# Engineering a nanobody against TonB

The target is the energy transducer TonB from an unclassified *Hymenobacter*, possibly a single domain of the protein. Its binding site consists mostly of loops, which offer hydrophobic side chains, exposed backbone and positive charge.

Target sequence: MLQRYDYDKQKLLYFRPGPDITCHAEVSPGKWSYVHPDQPPLFVGGDATLSQYTTQLNYPQAAISRNIQGKVVVGFLIDTLGHTSNHHLVQRIGGGCDEEALRVAQLVPNQWIPARVGHRAVPVEYELPLNFRLAQP

Starting binder, a 118-residue nanobody: EVQLVESGGGLVQAGGSLRLSCAASGSISRVVLQRWYRQAPGKQRELVASIFSDGDAGYVDSVKGRFTISRDNAENTLYLQMNSLKPEDTAVYYCWDYRQGGGYRYYWGQGTQVTVSS

Computed backbone of the complex, before any changes:
């Protein structure tokens, strides 16, 4: 996942998903906190690989005819083995797009590097945006 | 540029044991995470076990207590000790490496067959 550039051109910005990463993680059994992880959850191959799946949306006809566009956000758990579960809608736009986003999010392979806090893999909540945009002239 | 070669598979009776090895060769880059996957005929490839470079290991429920993943950093080799084998463990077993060096790179082995007879 590529991030914004530092004026000093530090390559460390290319190893991190964002400059101030926080994760909603289960830091001890039953205890969830927003933390700065030692390692955030990462999809194997980074954003470019992940986008190969998230751009394969079937645009619903109802949404096309109503010119519904925008971002749907799907939330899910990434466990200590990098497996995903509990996929649910965090942000909706309607027109059938929400259901399609959920379908696509569930098809993303279980190829996550789990998050780590204190040298231990921990479960985290992850939010995946899926963009619905109609072609423009 | 990294090649992974599995070995140690074979035919074994239920209740038996096998030790799989995965030797890595080619460019030396920093290993981040290693895994064993398996694929039975007609099924999707599934995770079996994983281990971080510092030894933090995890297992799927179906193999916990029976399988042990481990590493030998000096020999650049990943292991899977499989005990109390069941016919359901029959599959092609693949090692998998995730490495850091000039970007995110991951590699698959070619697989080794494990067949557990009843």
């Amino acid at each position: 996942m590529l991030q914004r550039y530092d004026y000093d051109k530090q390559k460390l910005l290319y190893f991190r998903p964002g400059p101030d990463i926080t994760c909603h993680a289960e830091v001890s059994p039953g205890k969830w906190s927003y933390v700065h992880p030692d390692q955030p959850p990462l999809f194997v191959g980074g954003d470019a690989t992940l986008s190969q799946y998230t751009t394969q949306l079937n645009y619903p006809q109802a949404a096309i005819s109503r010119n519904i566009q925008g971002k749907v956000v799907v939330g899910f758990l990434i466990d200590t083995l990098g497996h995903t579960s509990n996929h649910h809608l965090v942000q909706r736009i309607g027109g059938g797009c929400d259901e399609e986003a959920l379908r696509v999010a569930q098809l993303v392979p279980n190829q996550w590097i789990p998050a780590r806090v204190g040298h231990r893999a921990v479960p985290v909540e992850y939010e995946l945006p899926l963009n619905f945009r109609l072609a423009q002239p | 540029e990294v090649q992974l070669v599995e070995s140690g598979g074979g035919l074994v009776q239920a209740g038996g044991s096998l030790r799989l090895s995965c030797a890595a060769s080619g460019s030396i880059s920093r290993v981040v995470l290693q895994r064993w996957y398996r694929q039975a005929p007609g099924k999707q490839r599934e995770l079996v076990a994983s281990i971080f470079s510092d030894g933090d290991a995890g297992y799927v429920d179906s193999v916990k207590g029976r399988f042990t993943i481990s590493r030998d950093n000096a020999e650049n080799t990943l292991y899977l000790q499989m005990n109390s084998l069941k016919p359901e463990d029959t599959a092609v077993y693949y090692c998998w490496d995730y490495r850091q060096g000039g970007g995110y790179r991951y590699y698959w082995g070619q697989g080794t067959q494990v067949t557990v007879s009843s």

Numbering runs sequentially along each chain and follows no antibody scheme. All structures and effects on binding are computed from predicted models of the interface, and none is measured.

In the starting binder, Leu33 of CDR1 rests on target Ile113, while Arg35 hydrogen-bonds to the backbone of target Leu81 and Trp112. Framework Leu47 lies against target Leu81 and His83. In CDR2, Phe52 covers target Pro114 and Arg116, and Asp54 and Asp56 form salt bridges with that arginine. From CDR3, Trp96, Tyr98 and Tyr106 gather around target Val44.

Each mutant carries replacements in the binder and is built from the running best, initially the starting design.

## Aspartate 54 to threonine and tyrosine 104 to phenylalanine

This mutant is predicted to bind less avidly than the running best. Threonine lacks the charge that pairs Asp54 with target Arg116, and phenylalanine removes the hydroxyl of Tyr104, which only grazes target Phe15 and Leu42. The mutant cannot be placed reliably on the target. The lost charge is a plausible cause, although the replacements are not tested separately.

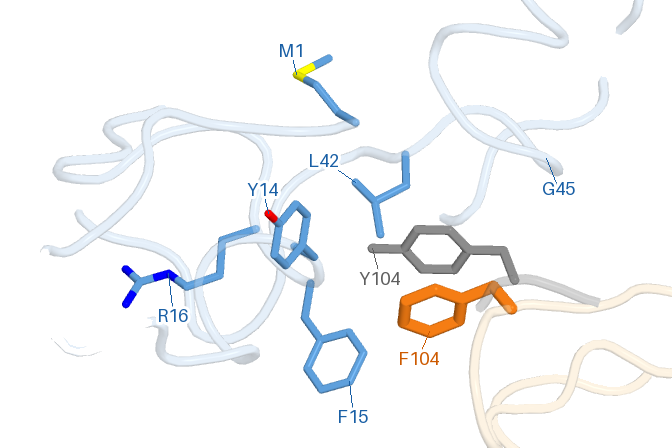
Tyrosine 104 to phenylalanine, overlaid on the earlier pose, with the old side chain gray, the new one orange and target residues, including Phe15 and Leu42, blue. Here and below, any dashes link polar atoms that lie close in one sampled model; the text counts only contacts that most of the models share.

## Arginine 35 to tyrosine

The predicted binding outlook for this replacement is negative. Arg35 reaches the backbone of target Leu81 and Trp112 with a flexible side chain rich in hydrogen-bond donors. A rigid tyrosine ring probably cannot reproduce that geometry, and no dependable pose emerges.

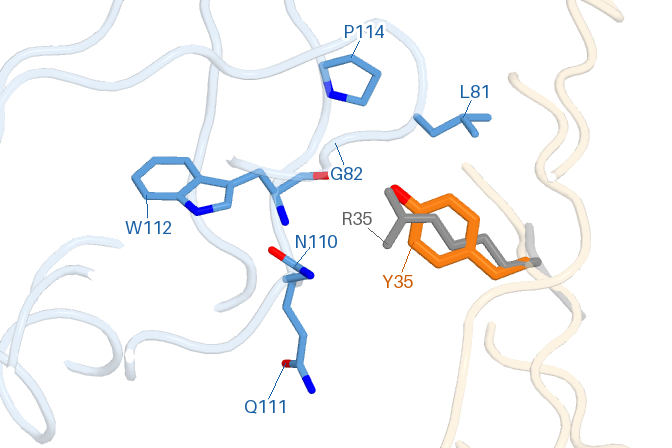
Arginine 35 to tyrosine, overlaid on the earlier pose near target Leu81 and Trp112.

## Arginine 35 to methionine and tyrosine 104 to methionine

The computed effect on binding, judged against the running best, is a reduction. Methionine is flexible but cannot donate Arg35's hydrogen bonds to the target backbone, whereas Tyr104 has only glancing contacts to lose. The mutant's placement is uncertain, but the result fits a need for arginine at position 35.

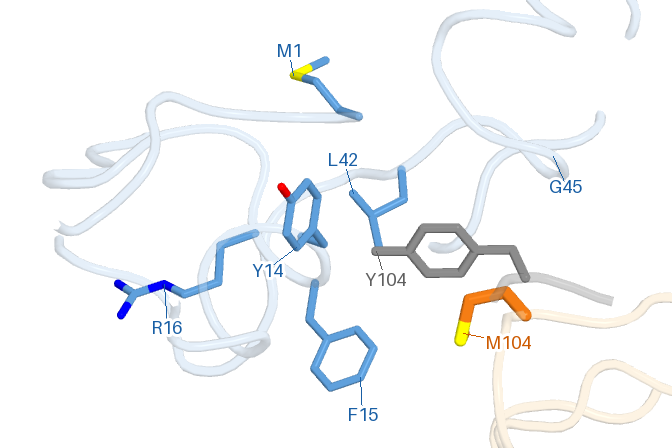
Tyrosine 104 to methionine, overlaid on the earlier pose near target Phe15 and Leu42.

## Leucine 33 to phenylalanine and tyrosine 59 to phenylalanine

The prediction for this pair is a probable loss in affinity. Leu33 fits against target Ile113, and Tyr59 brushes target Leu81. A ring at position 33 may crowd the interface, or the hydroxyl at 59 may matter. Without a trustworthy pose, both explanations remain open.

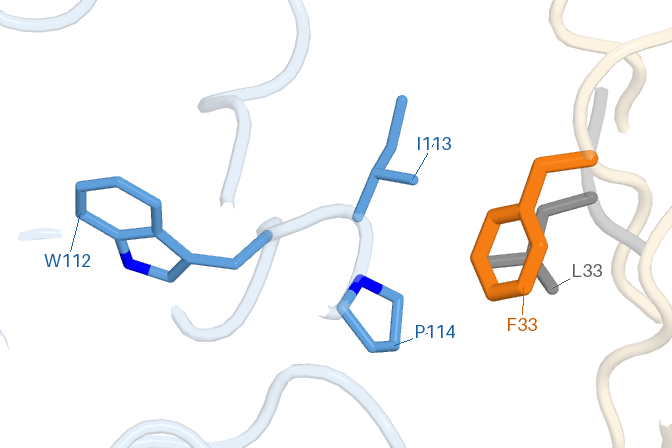
Leucine 33 to phenylalanine beside target Trp112, Ile113 and Pro114.

## Aspartate 56 to glycine and tyrosine 98 to serine

This mutant is expected to bind less avidly than the running best. Asp56 pairs with target Arg116 and hydrogen-bonds to the backbone of target Ala121, while Tyr98 covers target Val44 and Ile113. The replacements strip away both a carboxylate and a broad ring. Either loss could explain why the model finds no clear binding position.

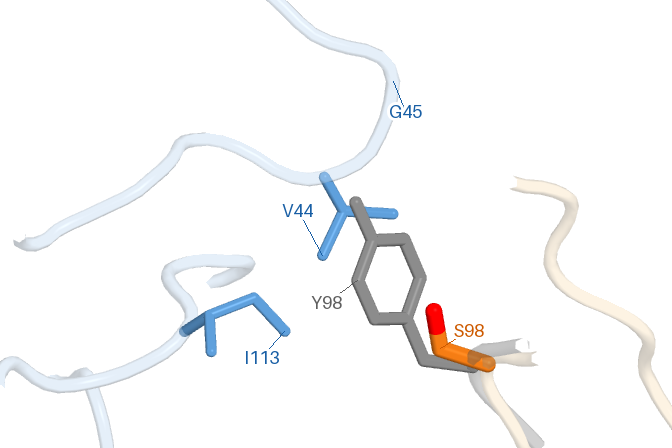
Tyrosine 98 to serine, overlaid on the earlier pose near target Val44 and Ile113.

## Tyrosine 59 to threonine

The modelled outlook for binding is negative. Tyr59 makes only marginal contact with target Leu81, and the mutant has no reliable pose, so the contacts do not explain the result. The ring may help support the nanobody's own structure.

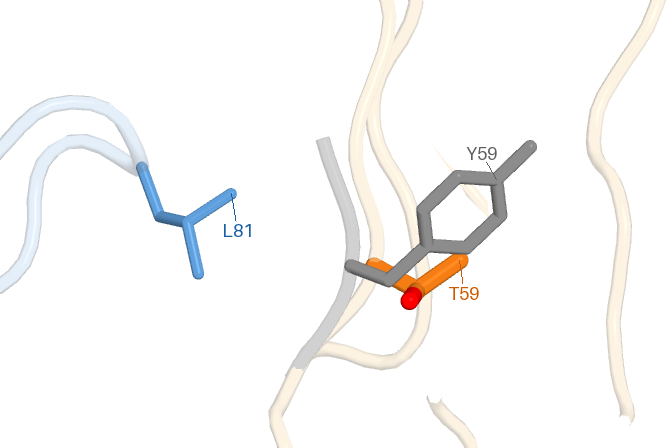
Tyrosine 59 to threonine, overlaid on the earlier pose near target Leu81.

## Aspartate 56 to glutamate

The predicted effect on binding, judged against the running best, is an improvement. Glutamate preserves the salt bridge with target Arg116 and the hydrogen bond to the backbone of target Ala121. The pose shifts, and Glu56 also lies against target Arg120. Its extra methylene group probably supplies reach and packing surface while retaining the charge that suits this basic loop. The mutant becomes the running best.

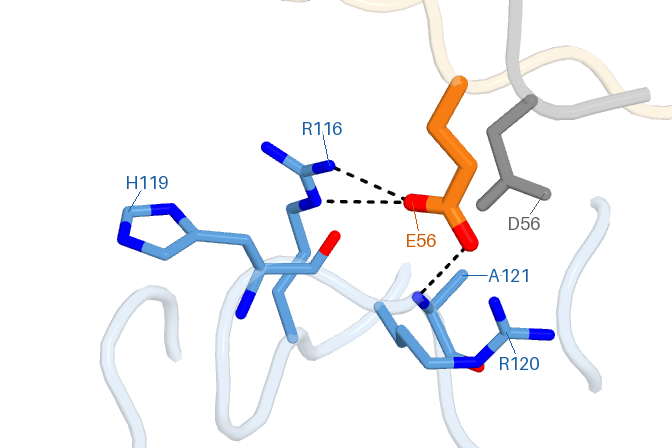
Aspartate 56 to glutamate among target Arg116, His119, Arg120 and Ala121.

## Tyrosine 104 to phenylalanine and tyrosine 106 to phenylalanine

The model points to a probable loss in affinity. In the running best, Tyr104 rests on target Leu13 and Phe15, and Tyr106 on target Val44. Phe104 instead meets target Leu12 and Tyr14, forming a main-chain hydrogen bond with Leu12. Phe106 keeps target Val44 and adds Tyr5 and Gly45. These contacts do not explain the loss, a reminder that new contacts need not make a better interface.

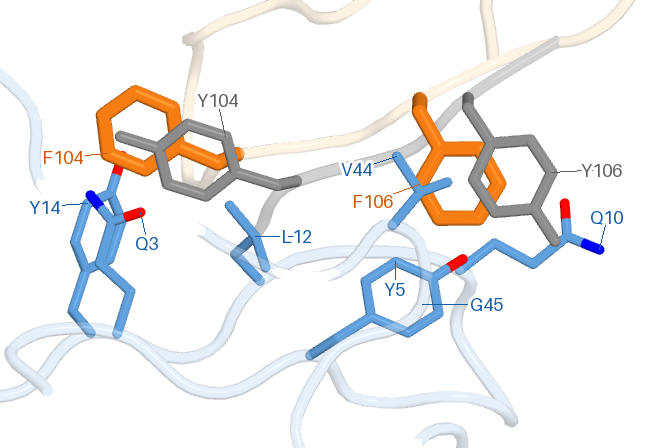
Tyrosines 104 and 106 to phenylalanine, with target Tyr5, Leu12, Tyr14, Val44 and Gly45.

## Tyrosine 98 to phenylalanine and glutamine 100 to lysine

This mutant is predicted to bind more avidly than the running best. Phe98 sits on target Ile113 as the tyrosine does, suggesting that this nonpolar contact needs no hydroxyl. Neither glutamine nor lysine at position 100 touches the target consistently. The pose shifts, however, bringing binder Tyr104 against target Leu42. Neither replacement can be credited alone, and both are carried forward.

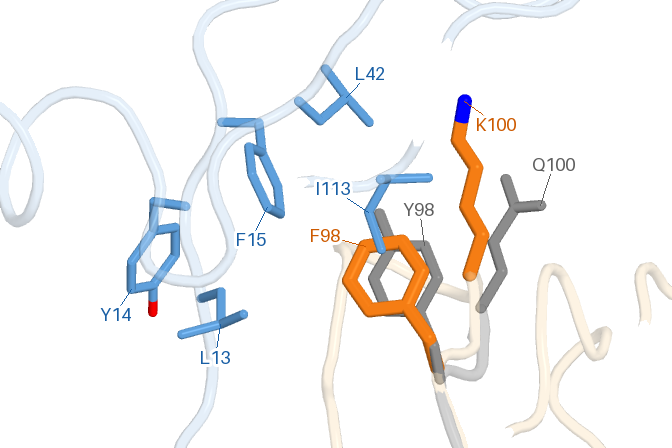
Tyrosine 98 to phenylalanine and glutamine 100 to lysine, with target Phe15, Leu42 and Ile113.

## Valine 32 to isoleucine and tyrosine 106 to glutamate

The computed binding outlook for this pair is positive. Position 32 only skims target Gln39, before and after. Tyr106 contacts target Leu13 and Val44, whereas Glu106 keeps just Val44, presumably through its methylene groups. The contacts offer no clear reason for the gain, which may arise from the accompanying shift in pose. Both replacements join the running best.

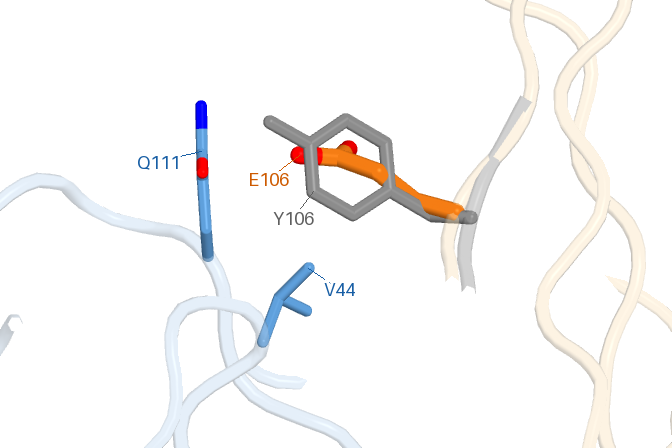
Tyrosine 106 to glutamate near target Val44 and Gln111, with the old binder overlaid on the new pose.

## Serine 50 to leucine

The predicted effect on binding is neutral. Ser50 scarcely reaches target Leu81, while leucine settles against it, and binder Phe52 gains contact with target Ala121. The added hydrophobic packing brings no evident benefit, so the running best keeps serine.

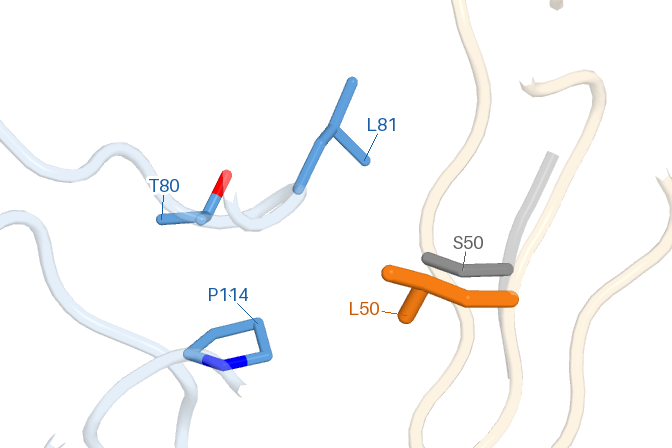
Serine 50 to leucine beside target Thr80, Leu81 and Pro114.

## Phenylalanine 52 to leucine and tyrosine 104 to lysine

The prediction here is a large loss in affinity. Phe52 lies against target Pro114 and Arg116, both well suited to a flat aromatic face, which leucine lacks. Lysine puts a charge where Tyr104 meets the nonpolar target Leu42. No credible pose is found, and either replacement could contribute.

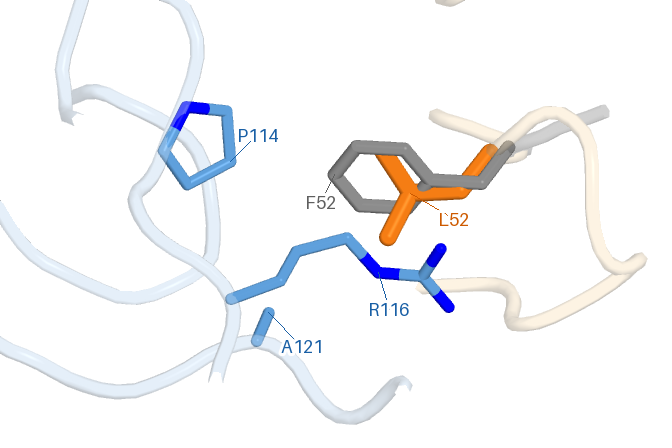
Phenylalanine 52 to leucine, overlaid on the earlier pose near target Pro114, Arg116 and Ala121.

## Lysine 100 to arginine

This mutant is expected to bind about as well as the running best. Although the pose shifts, neither side chain makes a lasting contact with the target. Exchanging one positive residue for another apparently matters little here, and lysine stays.

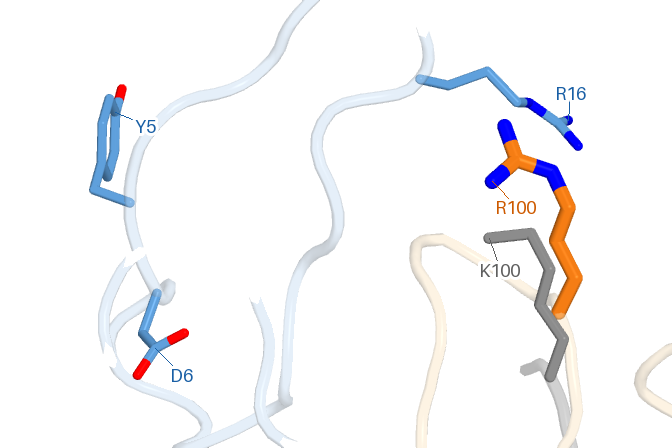
Lysine 100 to arginine, with target Tyr5, Asp6 and Arg16.

## Phenylalanine 98 to asparagine and glycine 103 to leucine

The predicted binding outlook is strongly negative. In the running best, Phe98 covers target Val44 and Ile113, a hydrophobic patch poorly matched by a small polar amide. Gly103 has no stable target contact, but leucine could restrict the shape of CDR3. The mutant cannot be positioned with confidence, and the two effects cannot be separated.

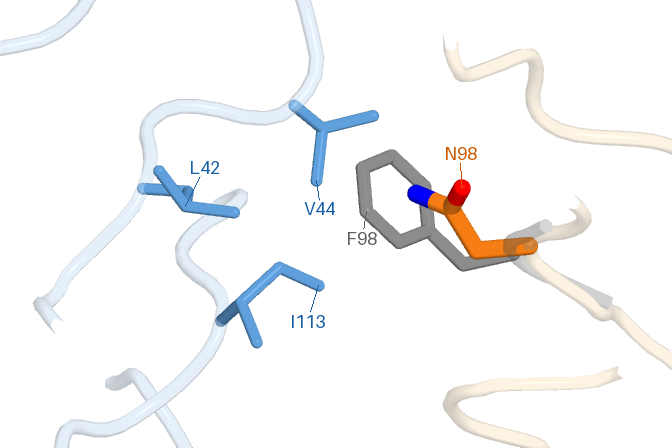
Phenylalanine 98 to asparagine, overlaid on the earlier pose near target Leu42, Val44 and Ile113.

## Tyrosine 104 to arginine

The computed effect on binding, judged against the running best, is neutral. Arginine gives up the tyrosine's contact with target Leu42 and finds no regular partner, so that contact appears dispensable. Tolerance of a positive charge here also suggests that losing Phe52 is the main problem in the earlier mutant carrying Lys104. Tyrosine is retained.

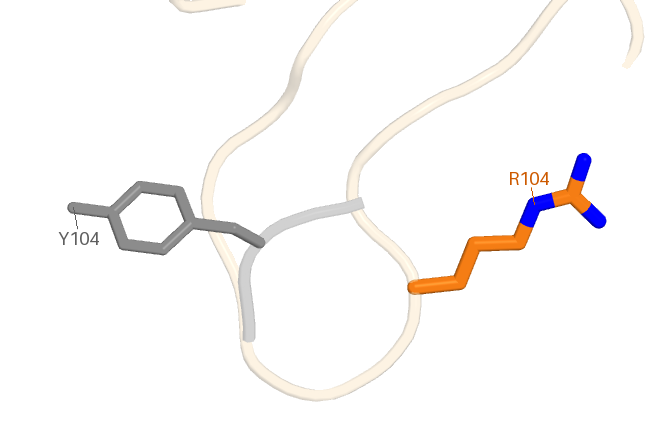
Tyrosine 104 to arginine, with the old binder overlaid on the new pose and no target residue near enough to draw.

## The final design and what the target favors

The overall best design combines valine 32 to isoleucine, aspartate 56 to glutamate, tyrosine 98 to phenylalanine, glutamine 100 to lysine and tyrosine 106 to glutamate. It is predicted to bind far better than the starting design, with a confidently modelled interface.

Final sequence: EVQLVESGGGLVQAGGSLRLSCAASGSISRVILQRWYRQAPGKQRELVASIFSDGEAGYVDSVKGRFTISRDNAENTLYLQMNSLKPEDTAVYYCWDFRKGGGYREYWGQGTQVTVSS

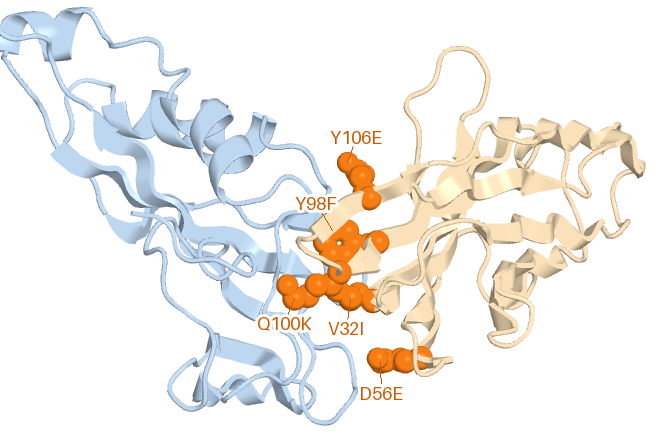
The final complex, with the target pale blue, the binder pale orange and side chains that differ from the start as orange spheres.

Around target Arg116, the predictions favor acidic side chains at binder positions 54 and 56, with an aromatic ring at 52 that also covers target Pro114. Glutamate at 56 is the only replacement that improves the design when tested alone. Over target Val44 and Ile113, they favor the hydrophobic cover of binder Leu33, Trp96 and Phe98. Near target Leu81, binder Arg35 supplies hydrogen bonds to the backbone and Leu47 supplies packing, although Leu47, like Trp96, is never varied.

Binder positions 50, 100 and 104 tolerate some change, and 106 need not be aromatic. The predictions disfavor replacing Arg35 or Tyr59, and placing phenylalanine at both 104 and 106. On the less direct evidence of paired replacements, they also argue against enlarging Leu33, removing the charge at 54 or 56, or giving up the ring at 52 or 98.